Designing a minibinder against a DinB superfamily protein

This site on a DinB superfamily protein mixes aromatic rings, acidic and basic side chains, and a glycine-rich loop. A binder must cover the greasy surfaces while finding partners for the polar groups between them.

Target sequence: MTWTAPEFEPIPTPRVGDERIQLVGLLQTSRRCLLHKCSGLTAEQLATRAVPPSDLSLLGLIRHCADVERHWFRRRFLGEWATLPLLYEDGAGGKQSFTAVDPARAADDHATLVAEWAAVDEALAGRGPDDGYHDRNLGEVSLRWVYHHVVTEYQRHCGHADLLRERIDGVVGL

Starting minibinder, 82 residues: SKEVKKFAKELHLTAQDEKLSDKEVADRIKSYLKKNGSGDTMKELAKYLIPLNFLSVLEKDKDLKKLAPEEIKETKSNPLFN

Structure prediction before any mutation:
């Protein structure tokens, strides 16, 4: 059997609950949004740059979002800059997530994103929205801001994923 | 190289532990380059420093900014690092 991306059902954003419940829920909705658009596709379909001249592919988005979560939650917020390497990016350029996409790695890259979700959730256990860190570029930054930043990253890329999926096989919708 | 990468990592840990200002970090980078450097060294070093939260250090210092202008420009357009 040819590998196909695991099925992920979309989930609604929380409408009630305190801020922490809503931020965590928004992140979960955003994560599921991306992988929902990948559901059932082959490795070759995921790797397709379906909207030329863009380098964007669904597999590239999987790789990019794994590094977005790793970088913003674990490296920046938790201070693991020197001890926790990025998964796909090696420096200032920041495009290898998309340019080095390889369909032979699709199953591993997909599993790596899901593993990063678990690692982020564990690392953030017990932290609240008002917890913060000092960022040399941004100044004082709260976990509330980091959640919003990562959610914004995912949601912009879910818009990209919508168009990529439609180009690949005609599937539309949320 | 291994030695440039090691310097960047140790600088990050030292800057974190000792709470070095952007100016103090820039001065250490310049000292390293004076002892070890060429233009190629700074371009390689920027690749390691920017992911370690030193973009503002490179932007604020006139001498360092001149040595890695392309690396700084690429990073500013990439939301992963900003």
């Amino acid at each position: 059997m040819t590998w196909t991306a695991p099925e992920f059902e979309p989930i609604p954003t929380p409408r009630v609950g305190d801020e922490r419940i809503q931020l965590v829920g928004l992140l979960q909705t955003s994560r599921r949004c991306l992988l929902h658009k990948c559901s059932g596709l082959t490795a070759e379909q995921l790797a397709t740059r379906a909207v030329p001249p863009s380098d964007l592919s669904l597999l590239g988005l999987i790789r990019h979002c794994a590094d977005v979560e790793r970088h913003w939650f674990r490296r920046r917020f938790l201070g693991e800059w020197a001890t926790l390497p990025l998964l796909y990016e090696d420096g200032a350029g920041g495009k290898q997530s998309f340019t080095a996409v390889d369909p032979a790695r699709a199953a591993d890259d997909h599993a790596t994103l899901v593993a990063e979700w678990a690692a982020v959730d564990e690392a953030l256990a017990g932290r609240g929205p008002d917890d913060g860190y000092h960022d040399r570029n941004l100044g004082e930054v709260s976990l509330r801001w980091v959640y919003h930043h990562v959610v914004t990253e995912y949601q912009r890329h879910c818009g990209h994923a919508d168009l990529l999926r439609e180009r690949i096989d005609g599937v539309v919708g949320l | 190289s291994k030695e440039v990468k090691k310097f960047a990592k140790e600088l990050h840990l030292t800057a974190q532990d000792e709470k070095l200002s952007d100016k103090e970090v820039a001065d250490r980078i310049k000292s390293y380059l004076k002892k070890n450097g060429s233009g190629d060294t700074m371009k390689e070093l920027a690749k390691y420093l920017i992911p370690l939260n030193f973009l503002s250090v490179l932007e604020k210092d006139k001498d360092l900014k001149k040595l890695a202008p392309e690396e700084i420009k690429e990073t500013k357009s990439n939301p992963l690092f900003n």

All structures and binding effects described here are predicted by computation, not measured in a laboratory. Each round makes replacements in the parent, the best binder so far.

1. Q: Would the P51→A, L55→T variant bind less well than the starting design? A: No, it is predicted to bind far better, and becomes the parent. In helix 3, binder A51 still rests against target G91 but loses proline's backbone hydrogen bond to target R75. In helix 4, binder T55 makes a backbone hydrogen bond to target N137, which leucine only grazes. Binder K5 gains a salt bridge to target D90, and binder K47 and Y48 settle against target A92 and G91. The pair may seat the binder better, though neither replacement is tested alone.

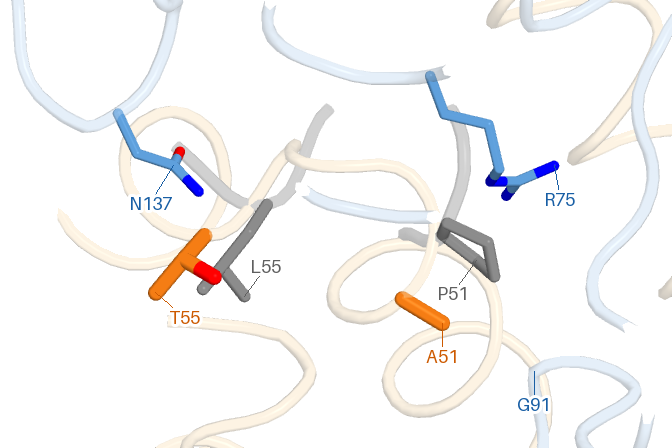
P51→A and L55→T beside target R75, G91 and N137, with old side chains gray, new ones orange and target residues blue. The close-ups each come from a single predicted structure, whose polar contacts are dashed; the text goes by what most predictions agree on, which may be fewer bonds.

2. Q: Is S56→N with L80→H likely to gain or lose affinity? A: It is predicted to lose affinity, so the parent stays. In the binder's terminal loop, L80 nestles against target D67, V68, H71 and E89, its backbone bonding to target W72. The more polar histidine only brushes target H64 and H157. Binder N56, in helix 4, still bonds to target N137, so the lost leucine packing is the likelier cause.

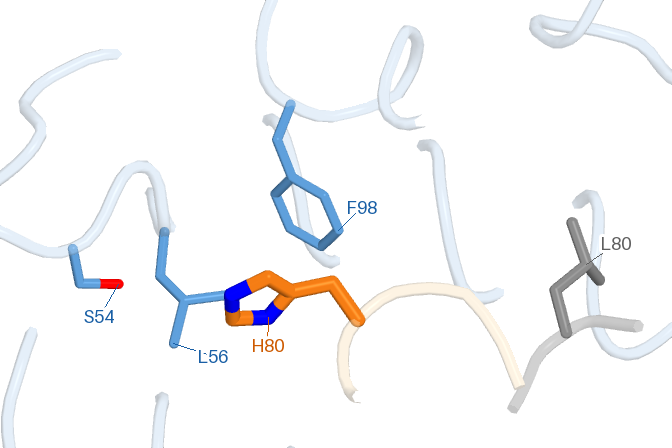
L80→H near target S54, L56 and F98, with the parent laid onto the new pose.

3. Q: Does V57→K with L80→Y make a better or a worse binder? A: A far worse one, by prediction. Binder V57, in helix 4, hardly reaches target R136, whereas binder L80 is closely packed. Tyrosine may fit the leucine's place poorly, but the variant cannot be placed reliably, so its contacts are unknown.

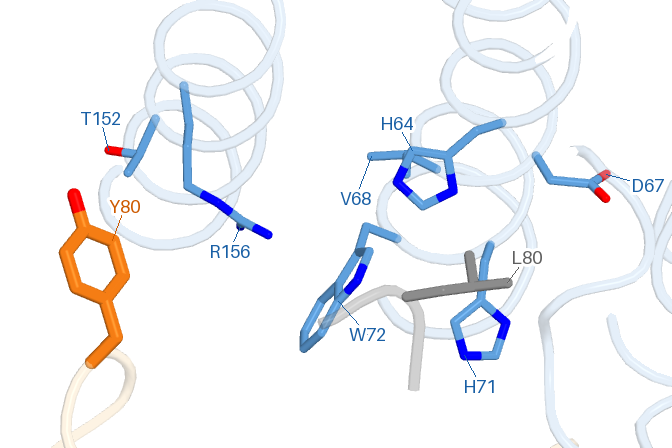
L80→Y laid onto the parent's pose, near target D67, V68, H71 and W72.

4. Q: Would Q16→V, V25→W, L80→S and F81→Q together weaken binding? A: Yes, predicted binding is far weaker. In the parent, Q16 bonds to the backbone of target G79, V25 skims target R136, and F81 lies against target G94 with a backbone bond to target R76. No dependable pose emerges for the variant. Making binder L80 and F81 polar plausibly removes a hydrophobic anchor, though the other replacements may contribute.

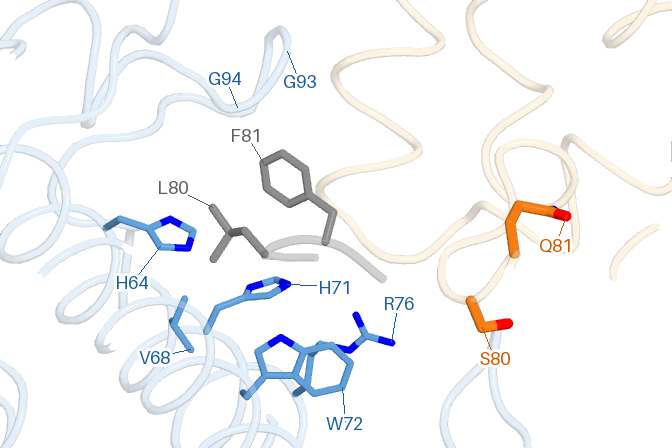
L80→S and F81→Q laid onto the parent's pose, near target V68, H71, W72, R76 and G94.

5. Q: Assess whether A51→H with N53→Q is likely to gain or lose affinity. A: A large loss is predicted. Binder loop residue N53 hydrogen-bonds to target R76, D135 and N137. Glutamine still lies against target W81 but keeps only the bond to D135, suggesting that its extra carbon misplaces the amide. Binder H51 meets target G91 as alanine does, while binder K5 loses its salt bridge.

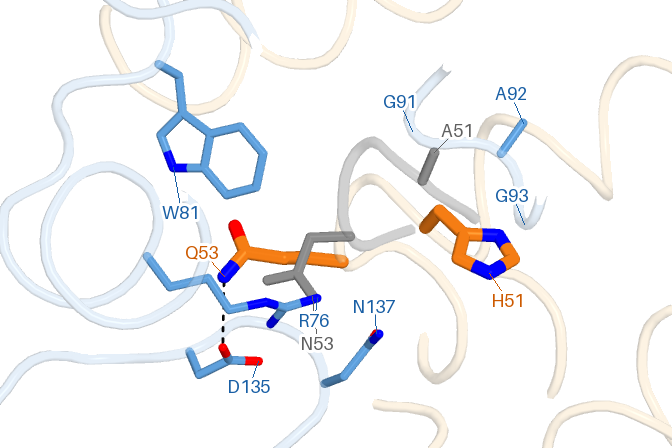
N53→Q and A51→H among target R76, W81, G91, D135 and N137.

6. Q: Do K2→E, Q16→E, L52→M and F54→L make a better or a worse binder? A: A better one, as computed, and it becomes the parent. In helix 1, binder E16 trades a backbone partner, target G79, for a salt bridge with target R136. Binder M52 preserves packing against target W81, binder L54 touches R136 less than phenylalanine does, and binder position 2 has no lasting contact either way. Binder L13 also reaches W81, and binder S56 bonds to the R136 backbone. The new charge pair is a plausible cause, but is not isolated.

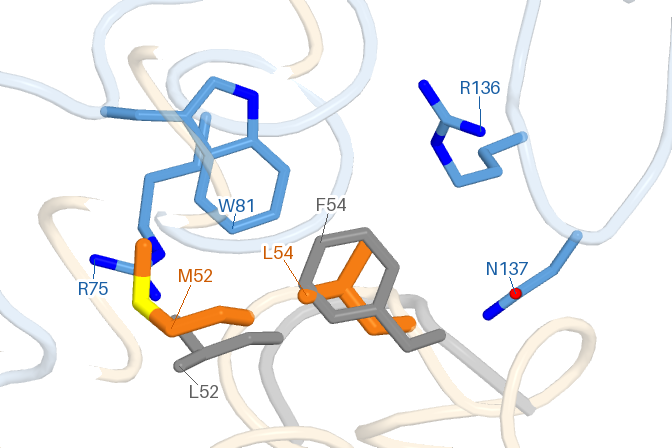
L52→M and F54→L beside target R75, W81, R136 and N137.

7. Q: Would the E16→K, N53→Y, E74→Y, L80→F variant bind less well than the parent? A: Yes, it is expected to bind far less well. Binder E16 and E74 supply the negative charges that pair with target R136 and K95, and both are removed. Rings also replace the binder's hydrogen-bonding N53 and snugly packed L80. Any of these could hurt, and the new pose is too uncertain to say which.

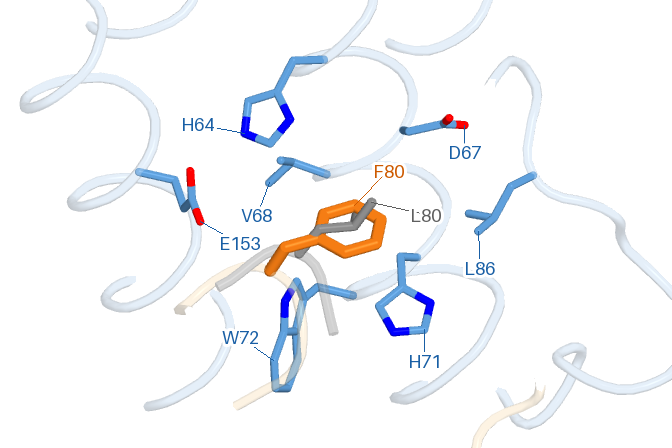
L80→F among target D67, V68, H71, W72 and L86.

8. Q: Is K9→E with H12→F likely to gain or lose affinity? A: Modelled affinity falls sharply. In helix 1, binder K9 bonds to the backbone of target A82, while binder H12 both leans on and hydrogen-bonds to target W81. Phenylalanine keeps a ring without its polar atoms, and glutamate cannot donate a hydrogen bond as lysine can. These losses may matter, but no trustworthy pose confirms them.

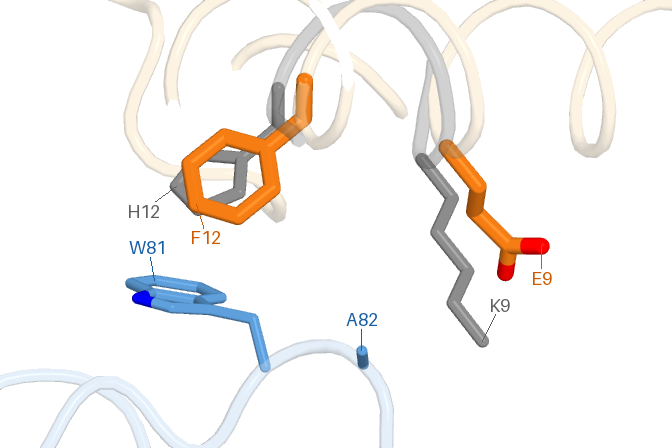
H12→F and K9→E beside target W81 and A82.

9. Q: Does N53→D with K60→Y give a better or a worse binder? A: The prediction is a far worse binder. Binder D53 gains a salt bridge to target R76 but puts negative charge beside target D135, formerly a hydrogen-bond partner. Repulsion may outweigh the gain, and binder E16 also loses its bridge to target R136. Binder position 60 makes no lasting contact before or after.

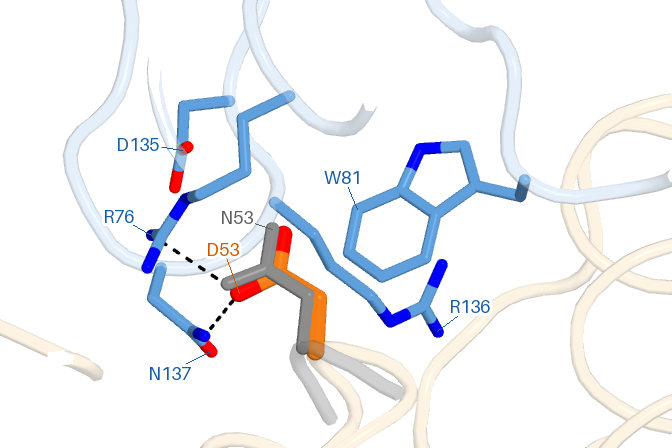
N53→D among target R76, W81, D135, R136 and N137.

10. Q: Would the L13→P, K47→R variant bind less well than the parent? A: Yes, less well in the model. Binder L13 covers target W81 and A82, whereas proline loses that contact and may distort helix 1, where binder E16 loses its salt bridge. In helix 3, binder position 47 shifts its packing from target A92 to G91 and G93.

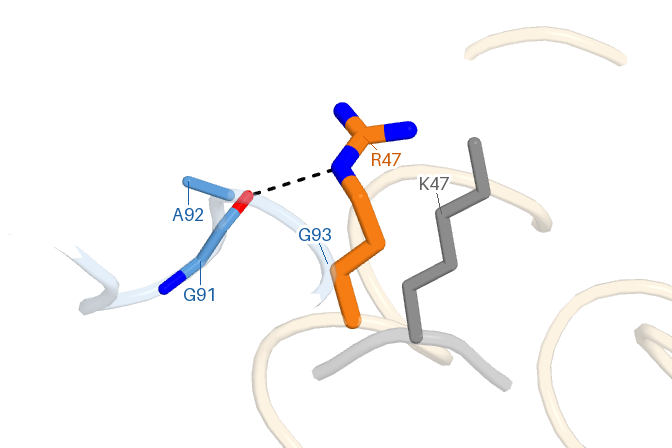
K47→R beside target G91, A92 and G93.

11. Q: Assess whether L13→V, E16→Q, T55→H and N82→E together gain or lose affinity. A: They are expected to lose affinity. The shorter binder V13 no longer holds target W81 and A82, and neutral binder Q16 gives up the bridge to target R136. Binder H55 bonds to and rests against target N137, apparently without compensating. The binder's last residue touches the target only lightly in either form.

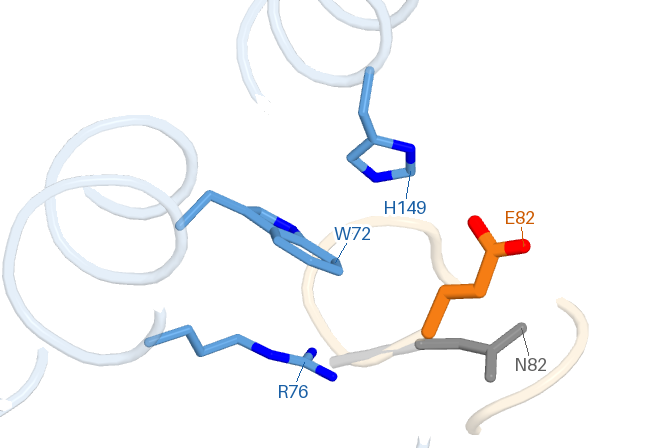
N82→E near target W72, R76 and H149.

12. Q: Does L20→T with E74→G make a better or a worse binder? A: A far worse one, as modelled. Binder loop residue T20 keeps leucine's backbone bond to target R136. Binder G74 loses the salt bridge to target K95, and glycine may loosen helix 6. Binder K5 and M52 also lose hold of target D90 and W81, hinting at a wider shift that either replacement could cause.

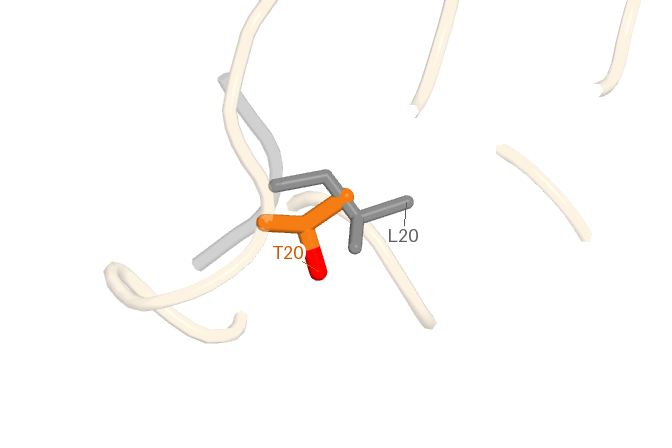
L20→T, with no target residue close enough to draw.

13. Q: Would the N53→S, P79→E variant bind less well than the parent? A: Yes, computed binding is far weaker. Binder S53 keeps contact with target W81 and N137 but appears too short to bond to target R76 and D135. In the terminal loop, binder E79 gains hydrogen bonds to target H64 and H157, yet brings a like charge beside target E153, where proline offers neutral packing.

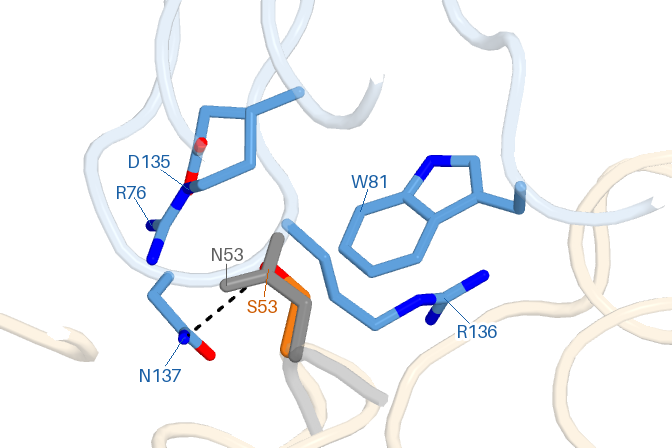
N53→S among target R76, W81, D135, R136 and N137.

14. Q: Is K9→L with T75→A likely to gain or lose affinity? A: It is predicted to gain affinity, and becomes the parent. Binder L9 gives up lysine's hydrogen bond and only skims target W81 and A82. Binder position 75, in helix 6, has no steady partner before or after. Binder L13 and K47 lose packing against target W81 and A92, respectively. The contacts do not explain this gain.

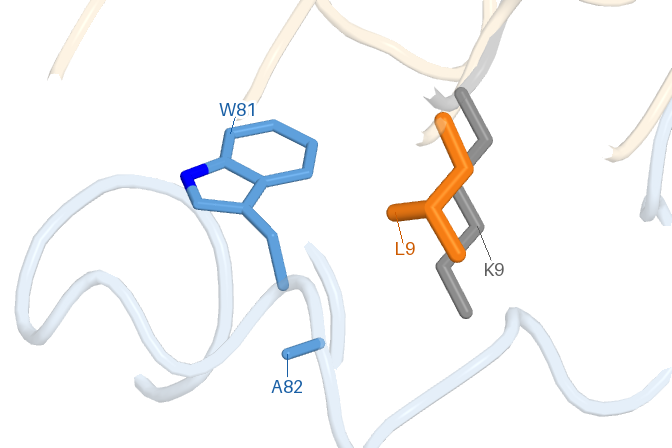
K9→L beside target W81 and A82.

15. Q: Does H12→V with L80→Q give a better or a worse binder? A: A far worse binder is predicted, so the parent stays. Binder V12 still touches target W81 but loses the hydrogen bond. Binder Q80 keeps the backbone bond to target W72, yet leaves leucine's packing partners for target H64 and E153. Its new hydrogen bond to H64 apparently cannot offset these losses.

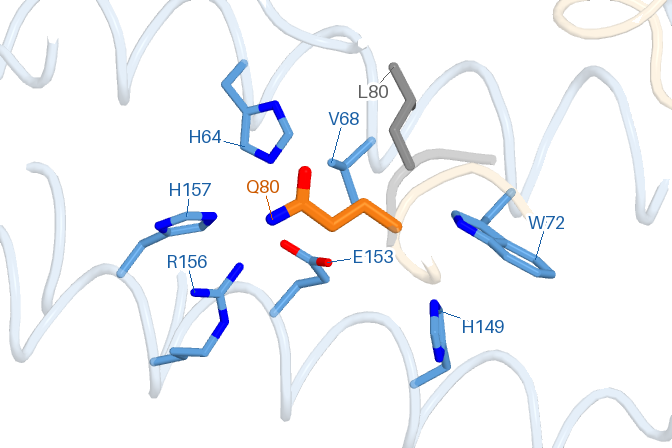
L80→Q among target H64, V68, W72 and E153.

The best design comes from round 14 and is predicted to bind far better than the start. It carries K2→E, K9→L, Q16→E, P51→A, L52→M, F54→L, L55→T and T75→A.

Final sequence: SEEVKKFALELHLTAEDEKLSDKEVADRIKSYLKKNGSGDTMKELAKYLIAMNLTSVLEKDKDLKKLAPEEIKEAKSNPLFN

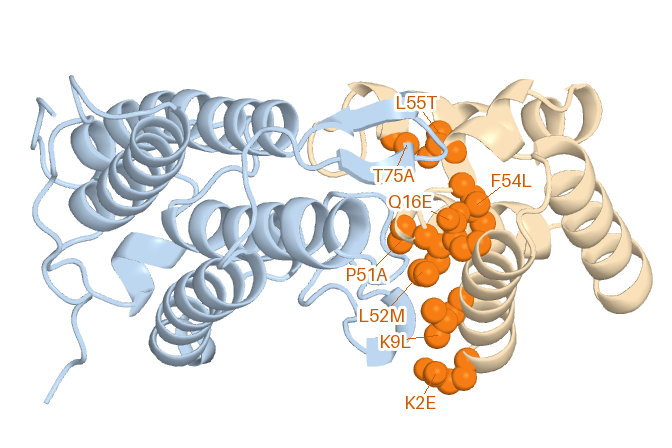
The final complex, with the target pale blue, the binder pale orange and side chains that differ from the start as orange spheres.

Because every round combines replacements, preferences at single positions are inferences. The predictions favor leucine at binder position 80, against target D67, V68, H71 and E89, flanked by binder P79 and F81. At binder position 53 they favor asparagine, whose short, neutral amide links target R76, D135 and N137. Around target W81 and A82, they favor a hydrogen-bonding ring at binder H12 and sizeable hydrophobic side chains at binder L13 and M52. Small side chains suit binder A51 and T55, which bond through their backbones.

The predictions also favor complementary charges: binder E16 and D22 for target R136, binder K5 for target D90, and possibly binder E74 for target K95. They disfavor aromatic or polar replacements for binder L80, resizing binder N53, removing the polar ring of binder H12, putting proline or glycine into the helical positions tested, and placing acids beside target D135 or E153.